Designing a nanobody against dipicolinate synthase

The nanobody covers a surface of dipicolinate synthase, from Gammaproteobacteria, made of a glutamate-rich helix, a neighbouring patch of lysines and prolines, and an extended stretch near the end of the chain. All structures and outcomes here are computed predictions, with no experiment behind them.

Target sequence: MANPPTEELTILRWPEVSKRTGYKSKSHVEQLEKKGLFPPSVKIGSRAKGWVSVEITEWIQERIAESRGKMGDAA

Starting nanobody: QVQLVETGGGSVQAGDSLTLSCAASERISSIHRMGWYRQVPGKEREPVAALYVLTDGTNYADSVEGRFTISRDNAKNTMYLRMSSLKPEDTAVYYCAAFVRLGPLEFKRYWGQGTQVTVSS

Computed backbone of the complex, before any changes:
Amino acid sequence: MANPPTEELTILRWPEVSKRTGYKSKSHVEQLEKKGLFPPSVKIGSRAKGWVSVEITEWIQERIAESRGKMGDAA
Amino acid sequence: QVQLVETGGGSVQAGDSLTLSCAASERISSIHRMGWYRQVPGKEREPVAALYVLTDGTNYADSVEGRFTISRDNAKNTMYLRMSSLKPEDTAVYYCAAFVRLGPLEFKRYWGQGTQVTVSS
């Protein structure tokens, strides 16, 4: 059962991503992204990037669910 | 319950291309996130590519970036992994996965049976 997101789609810059996820190292998060373990960044200009807010929220929710034993595996 | 069936694996030579398919028993538009993983014996499954269904966002492991492309066809309820410029290091069992949200903090991962890809030098 999937609900539509209640959060507006916005682009988060690194300081907000750091605040929400608790990661303090941008380079560490970028390495996770390159391993497919973090939501993809999006370009918002020639030298700027950010992350989609809903995807960051969902990533956090998945981490919480996994830590609390709420990420089930189907056979 | 989501059932996933992979097809398209096989044995090929380095430099060849393959396309893997993952047919889903539920509408892809109702799945939170899908992806491809691979596993070499003795190691854990590692992510290869992910598809964020709401946004069509895609992400790739660095080792496959520029060579692999994840895509979907909602009408056929099928996700694909187009693999080009294959290397012996890509040899693995490839699994498709679907992540379904059951609640705000509860998820379930569904896995396919896996399909072997073998790349000879």
């Amino acid at each position: 059962m999937a609900n539509p997101p209640t959060e507006e789609l916005t682009i988060l810059r690194w300081p907000e991503v750091s605040k929400r996820t608790g990661y303090k190292s941008k380079s560490h998060v970028e390495q996770l992204e390159k391993k497919g373990l973090f939501p993809p960044s999006v370009k918002i200009g020639s030298r700027a990037k950010g992350w989609v807010s809903v995807e960051i929220t969902e990533w956090i929710q998945e981490r919480i669910a996994e830590s609390r034993g709420k990420m089930g595996d189907a056979a | 319950q989501v059932q996933l069936v992979e097809t398209g694996g096989g044995s090929v030579q380095a430099g060849d291309s393959l396309t893997l398919s993952c047919a889903a028993s539920e509408r892809i538009s109702s799945i939170h996130r899908m992806g491809w993983y691979r596993q070499v014996p003795g190691k854990e499954r590692e992510p290869v590519a992910a598809l964020y269904v709401l946004t069509d966002g895609t992400n790739y492991a660095d080792s496959v970036e520029g060579r692999f492309t994840i895509s979907r066809d909602n009408a056929k309820n099928t996700m694909y992994l187009r693999m080009s410029s294959l290397k012996p290091e890509d040899t693995a069992v490839y699994y498709c996965a679907a992540f379904v949200r059951l609640g705000p903090l509860e998820f379930k991962r569904y896995w396919g049976q896996g399909t072997q890809v073998t790349v000879s030098s």

Residues are numbered sequentially along each chain, not by an antibody scheme. At the start, the binder's CDR1 loop meets target E58 and E62, CDR2 lies over target P40 and E55, and CDR3 reaches from the helix to pair with the target backbone at K70, G72 and A74. Each mutant is made from, and compared with, the baseline, meaning the best design so far.

Can I order R101L with R109L without worrying about losing binding? No, predicted binding drops sharply. In CDR3, R101 forms a salt bridge with target E58 and a hydrogen bond to Q61, while R109 pairs with target D73, rests on M71 and bonds to the backbone of G72 and A74. The mutant cannot be placed reliably on the target. Leucines cannot complement acidic groups, which plausibly explains the loss.

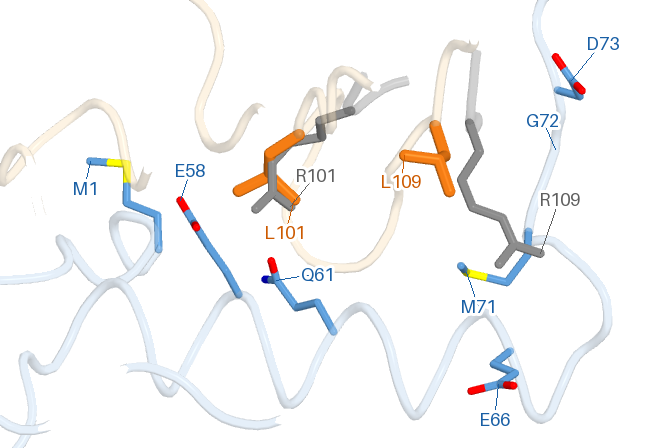
Binder substitutions R101L and R109L, with old side chains in gray and new ones in orange, appear beside target residues in blue, including E58, Q61, M71 and D73. The close-ups each come from a single predicted structure, whose polar contacts are dashed; only those that persist from model to model count as bonds in the text.

Does the mutant with G57Y and T58V hold on to the target more tightly? Seemingly not; its modelled grip loosens greatly. Both original CDR2 residues only graze target P40, and G57 also brushes target E55. No dependable complex emerges for the mutant, perhaps because a tyrosine ring needs room that glycine does not.

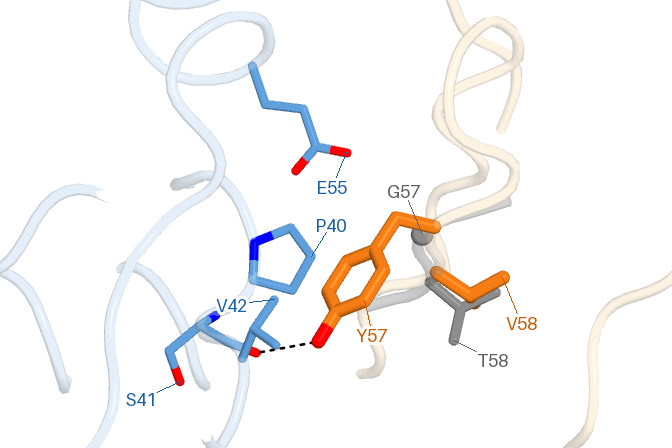
Binder G57Y and T58V are shown with target P40, S41, V42 and E55.

Do Y52N and F107V render the binder less effective at binding the target? Yes, it is predicted to be less effective. Y52 in CDR2 lies against target P39, P40 and E55. F107 in CDR3 nestles among target Q61, E62, A65 and M71, while its backbone bonds to K70 and G72. The mutant's placement is uncertain, but trading both rings for small side chains probably leaves these surfaces poorly covered.

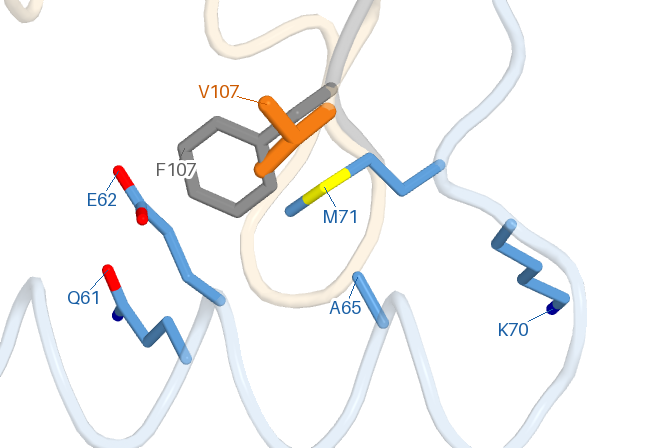
Binder F107V is shown with target Q61, E62, A65, K70 and M71.

Is the combination of R33W, Y52F and L102F a gain-of-affinity change? No, it reduces predicted affinity, and no clear binding mode appears. Binder R33 in CDR1 forms a salt bridge with target E62, which tryptophan cannot reproduce. Y52F removes a hydroxyl from the ring beside target E55, and binder L102 has no consistent contact to lose. The missing charge is a reasonable suspect, though it is not tested alone.

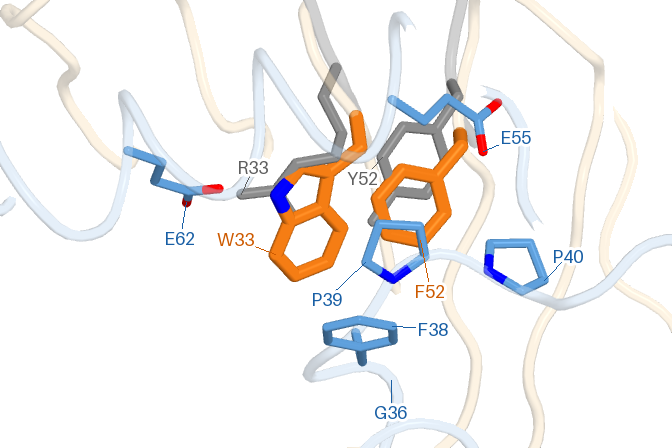
Binder R33W and Y52F are shown with target residues including P39, P40, E55 and E62.

Can I order L105A with F107L without risking weaker binding? No, binding is expected to drop. Binder L105 leans on target Q61 and I64, next to the site that F107 fills. The mutant has no trustworthy orientation on the target. Both replacements remain hydrophobic, which suggests that size and shape matter along this helix as well as greasiness.

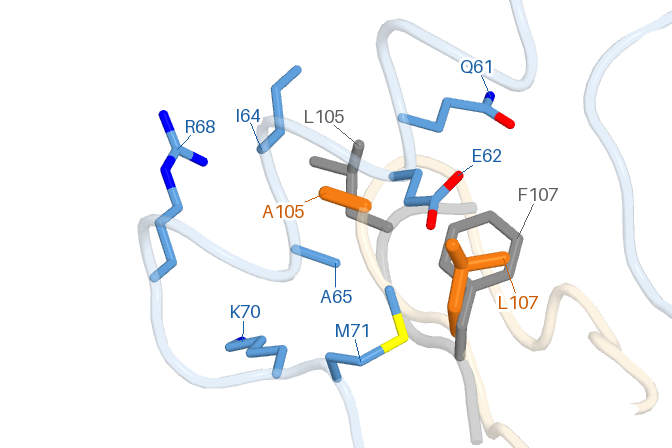
Binder L105A and F107L are shown with target residues including Q61, I64, A65 and M71.

Does the mutant with N59Y, K108L and R109K hold on more tightly? Seemingly yes; its modelled grip improves. Binder N59 bonds to the target backbone at E33 and F38 and touches P40, whereas Y59 bonds to the backbone of target K34 and spreads over K34, K35 and G36. In CDR3, K108 touches target A74 and its replacement, L108, touches G72. K109 keeps the backbone bonds to target G72 and A74 but gives up the D73 salt bridge and the M71 contact. Elsewhere, binder L54 gains contact with target V54, and binder D62 lets go of target K34. The new packing may outweigh the polar losses. All three substitutions enter the baseline.

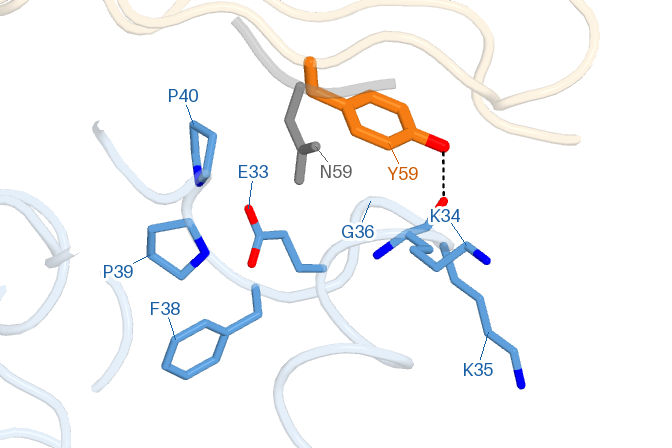
Binder N59Y is shown with target residues including E33, K34, K35, G36 and P40.

Do F107Y and K109W render the binder less effective? Yes, far less effective in the prediction, which settles on no firm arrangement. Tyrosine adds a hydroxyl to the ring that sits against target A65 and M71, and tryptophan adds bulk where binder K109 pairs with the backbone of target G72 and A74. Either could disturb the close fit of CDR3.

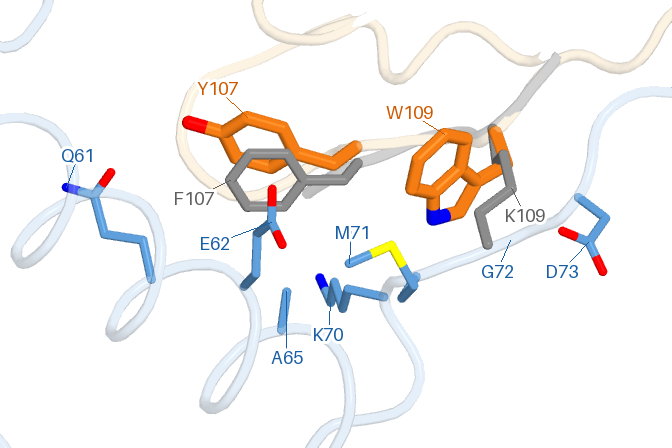
Binder F107Y and K109W are overlaid on the baseline's pose, with target residues including E62, A65, M71, G72 and D73.

Are Y52R and G57S together a gain-of-affinity change? Yes, predicted affinity improves. Binder Y52 rests on target P40 and E55; R52 keeps the E55 contact and forms salt bridges with E58 and E62. Binder S57 adds a hydrogen bond to target E55, where glycine has no steady contact. A long positive side chain and a small hydrogen-bond donor appear well matched to this acidic face. Binder D62 also gains contact with target K34, and binder F99 with target M71, while binder Y59 stops leaning on K34 and binder R101 loses its salt bridge to E58. Both substitutions are carried forward.

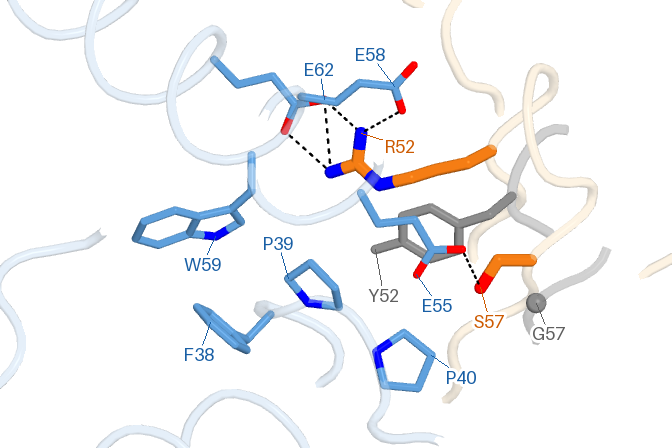
Binder Y52R and G57S are shown with target residues including P40, E55, E58 and E62.

Can I order P104D, L105F and F107Y together without worrying about binding? No, predicted binding falls. Binder D104 only brushes target Q61, as proline does, and F105 meets target Q61 and I64, as leucine does. Binder Y107 loses the Q61 contact but keeps the others, including the backbone bonds. These small differences explain little, although an added negative charge near an acidic helix could be unfavorable.

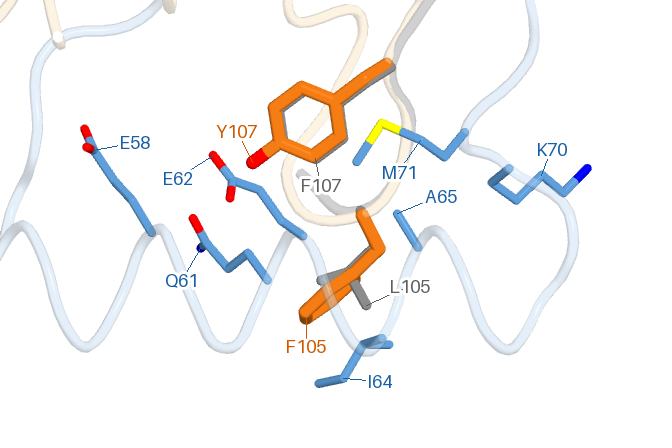
Binder L105F and F107Y are shown with target residues including Q61, E62, I64, A65 and M71.

Does the mutant with R52F, L54Y and F107S grip the target more tightly? Seemingly not; its computed grip is much looser and its position unresolved. Phenylalanine cannot make the salt bridges from binder R52 to target E58 and E62, and serine is probably too small and polar to replace F107 against target A65 and M71. L54Y also enlarges the side chain touching target V54, so the cause may be shared.

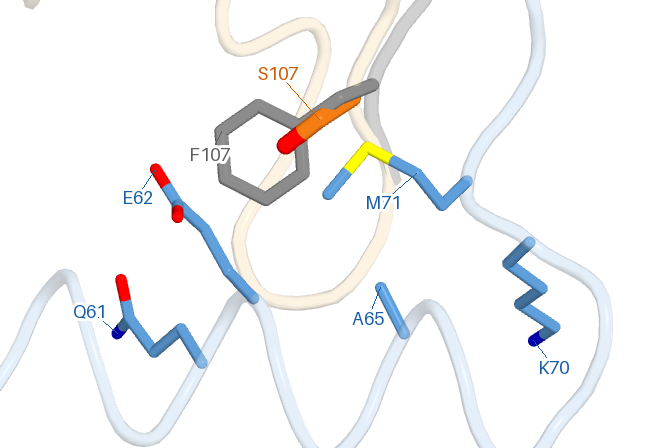
Binder F107S is shown with target Q61, E62, A65, K70 and M71.

Do R52V, E106M and F107V make the binder less effective? Yes, it is predicted to be much less effective, with no convincing fit. The valines remove the charge facing target E58 and E62 and the ring lying between the target's helix and M71, both plausible losses. Binder E106 touches target K70, and the effect of methionine there cannot be separated out.

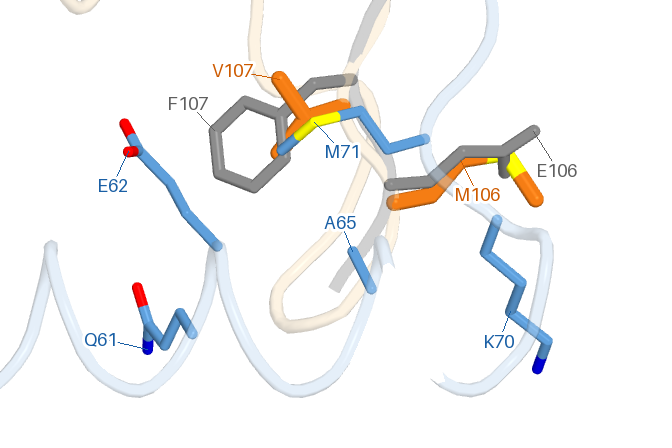
Binder E106M and F107V are shown with target Q61, E62, A65, K70 and M71.

Is T55V with S57Y a gain-of-affinity pairing? No, it greatly reduces predicted affinity and leaves the binding geometry unclear. Binder T55 and S57 both hydrogen-bond to target E55. Valine has threonine's shape without its hydroxyl, and tyrosine holds its hydroxyl much farther out than serine, so both bonds may be lost.

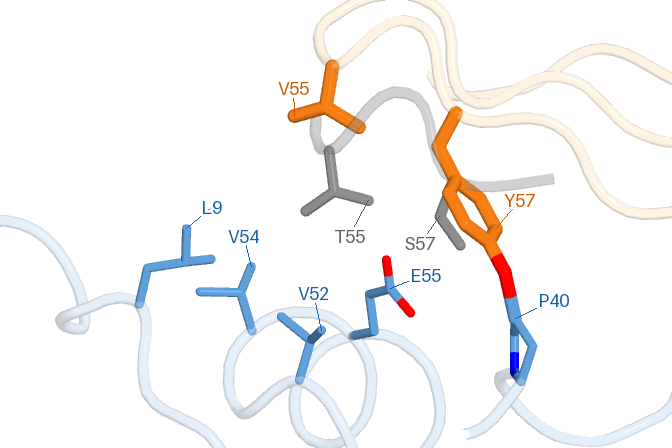
Binder T55V and S57Y are shown with target L9, P40, V52, V54 and E55.

Can I order F99I with Y110N without worrying about losing binding? Yes, binding is expected to improve. Binder F99 rests on target M71, which I99 scarcely reaches, and N110 touches target A74 just as Y110 does. Binder Q1 gains contact with A74, while binder D62 leaves target K34 and binder W111 loses a hydrogen bond to target D73. The contacts do not account for the gain. Both substitutions join the baseline.

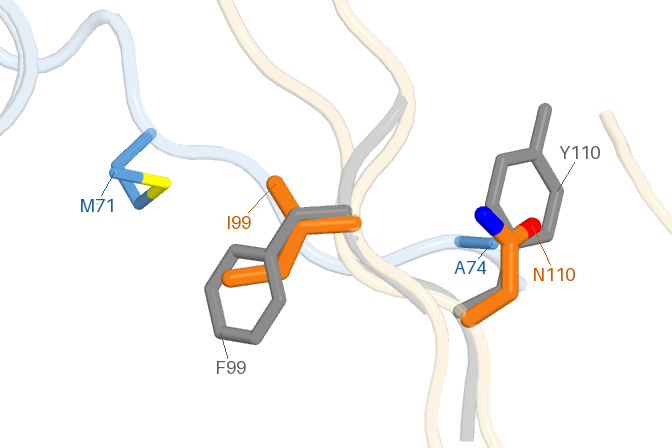
Binder F99I and Y110N are shown with target M71 and A74.

Does the mutant with T55M and L108T hold on more tightly? Seemingly not; its modelled grip loosens. Binder M55 touches target L9, V54 and E55 but lacks threonine's hydrogen bond to E55. Binder L108, which in this baseline lies along target G72, D73 and A74, becomes a threonine that only grazes G72. These losses apparently outweigh the added packing, including that of binder S57 against target P40.

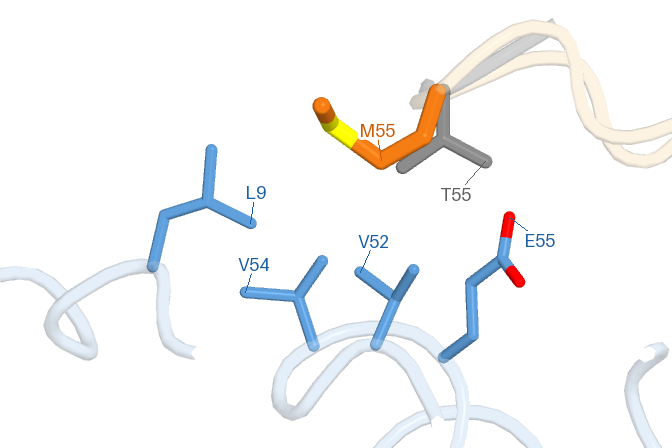
Binder T55M is shown with target L9, V52, V54 and E55.

Do R52N and L105S render the binder less effective? Yes, its predicted binding is weaker. Binder N52 hydrogen-bonds to target E58, in place of arginine's salt bridges to E58 and E62 and its contact with E55. Binder S105 still touches target I64 but no longer Q61, and binder L54 parts from target V54. The shorter, neutral side chains seem to engage the helix less fully.

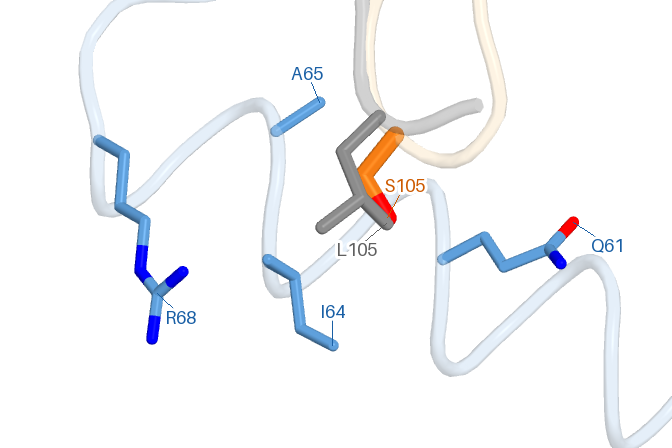
Binder L105S is shown with target Q61, I64, A65 and R68.

Is Y59F with F107W a gain-of-affinity change? No, predicted affinity falls steeply, and the mutant finds no well-defined seat. Y59F strips the hydroxyl from the ring lying on target K35 and G36. F107W puts a larger ring at the site lined by target Q61, E62, A65 and M71, where crowding is one possible explanation.

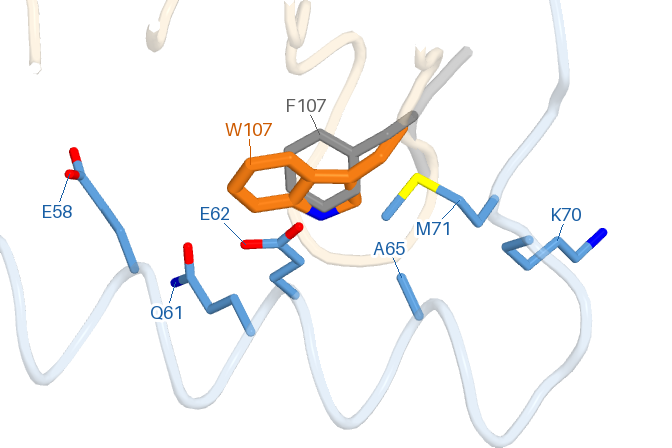
Binder F107W is shown with target E58, Q61, E62, A65, K70 and M71.

The best design overall carries Y52R, G57S, N59Y, F99I, K108L, R109K and Y110N, and is predicted to bind far better than the starting nanobody.

Its sequence: QVQLVETGGGSVQAGDSLTLSCAASERISSIHRMGWYRQVPGKEREPVAALRVLTDSTYYADSVEGRFTISRDNAKNTMYLRMSSLKPEDTAVYYCAAIVRLGPLEFLKNWGQGTQVTVSS

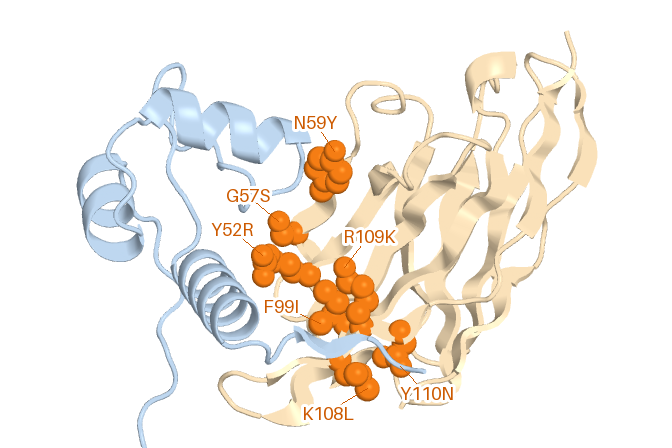
The whole final complex shows the target in pale blue and the binder in pale orange, with side chains that differ from the start as orange spheres.

Against the target's acidic E55, E58 and E62, the predictions favor positive charge and hydrogen-bond donors: arginine at binder positions 33 and 52, and small hydroxyl-bearing side chains at 55 and 57. Around these, they favor binder Y59 over target K35 and G36, binder L105 against target Q61 and I64, and binder F107 between the helix and target M71. Binder L108 covers the target's extended tail, while the backbones of binder residues 107 and 109 pair with it; a salt bridge to target D73 appears dispensable.

The predictions discourage removing positive charge opposite the helix, placing tyrosine at binder position 57, dropping the hydroxyl at 55, or shrinking the leucines at 105 and 108. Every mutant that replaces binder F107, whether with something smaller, larger or more polar, fares worse. Because substitutions always come in groups, these preferences are inferences from recurring patterns and contacts.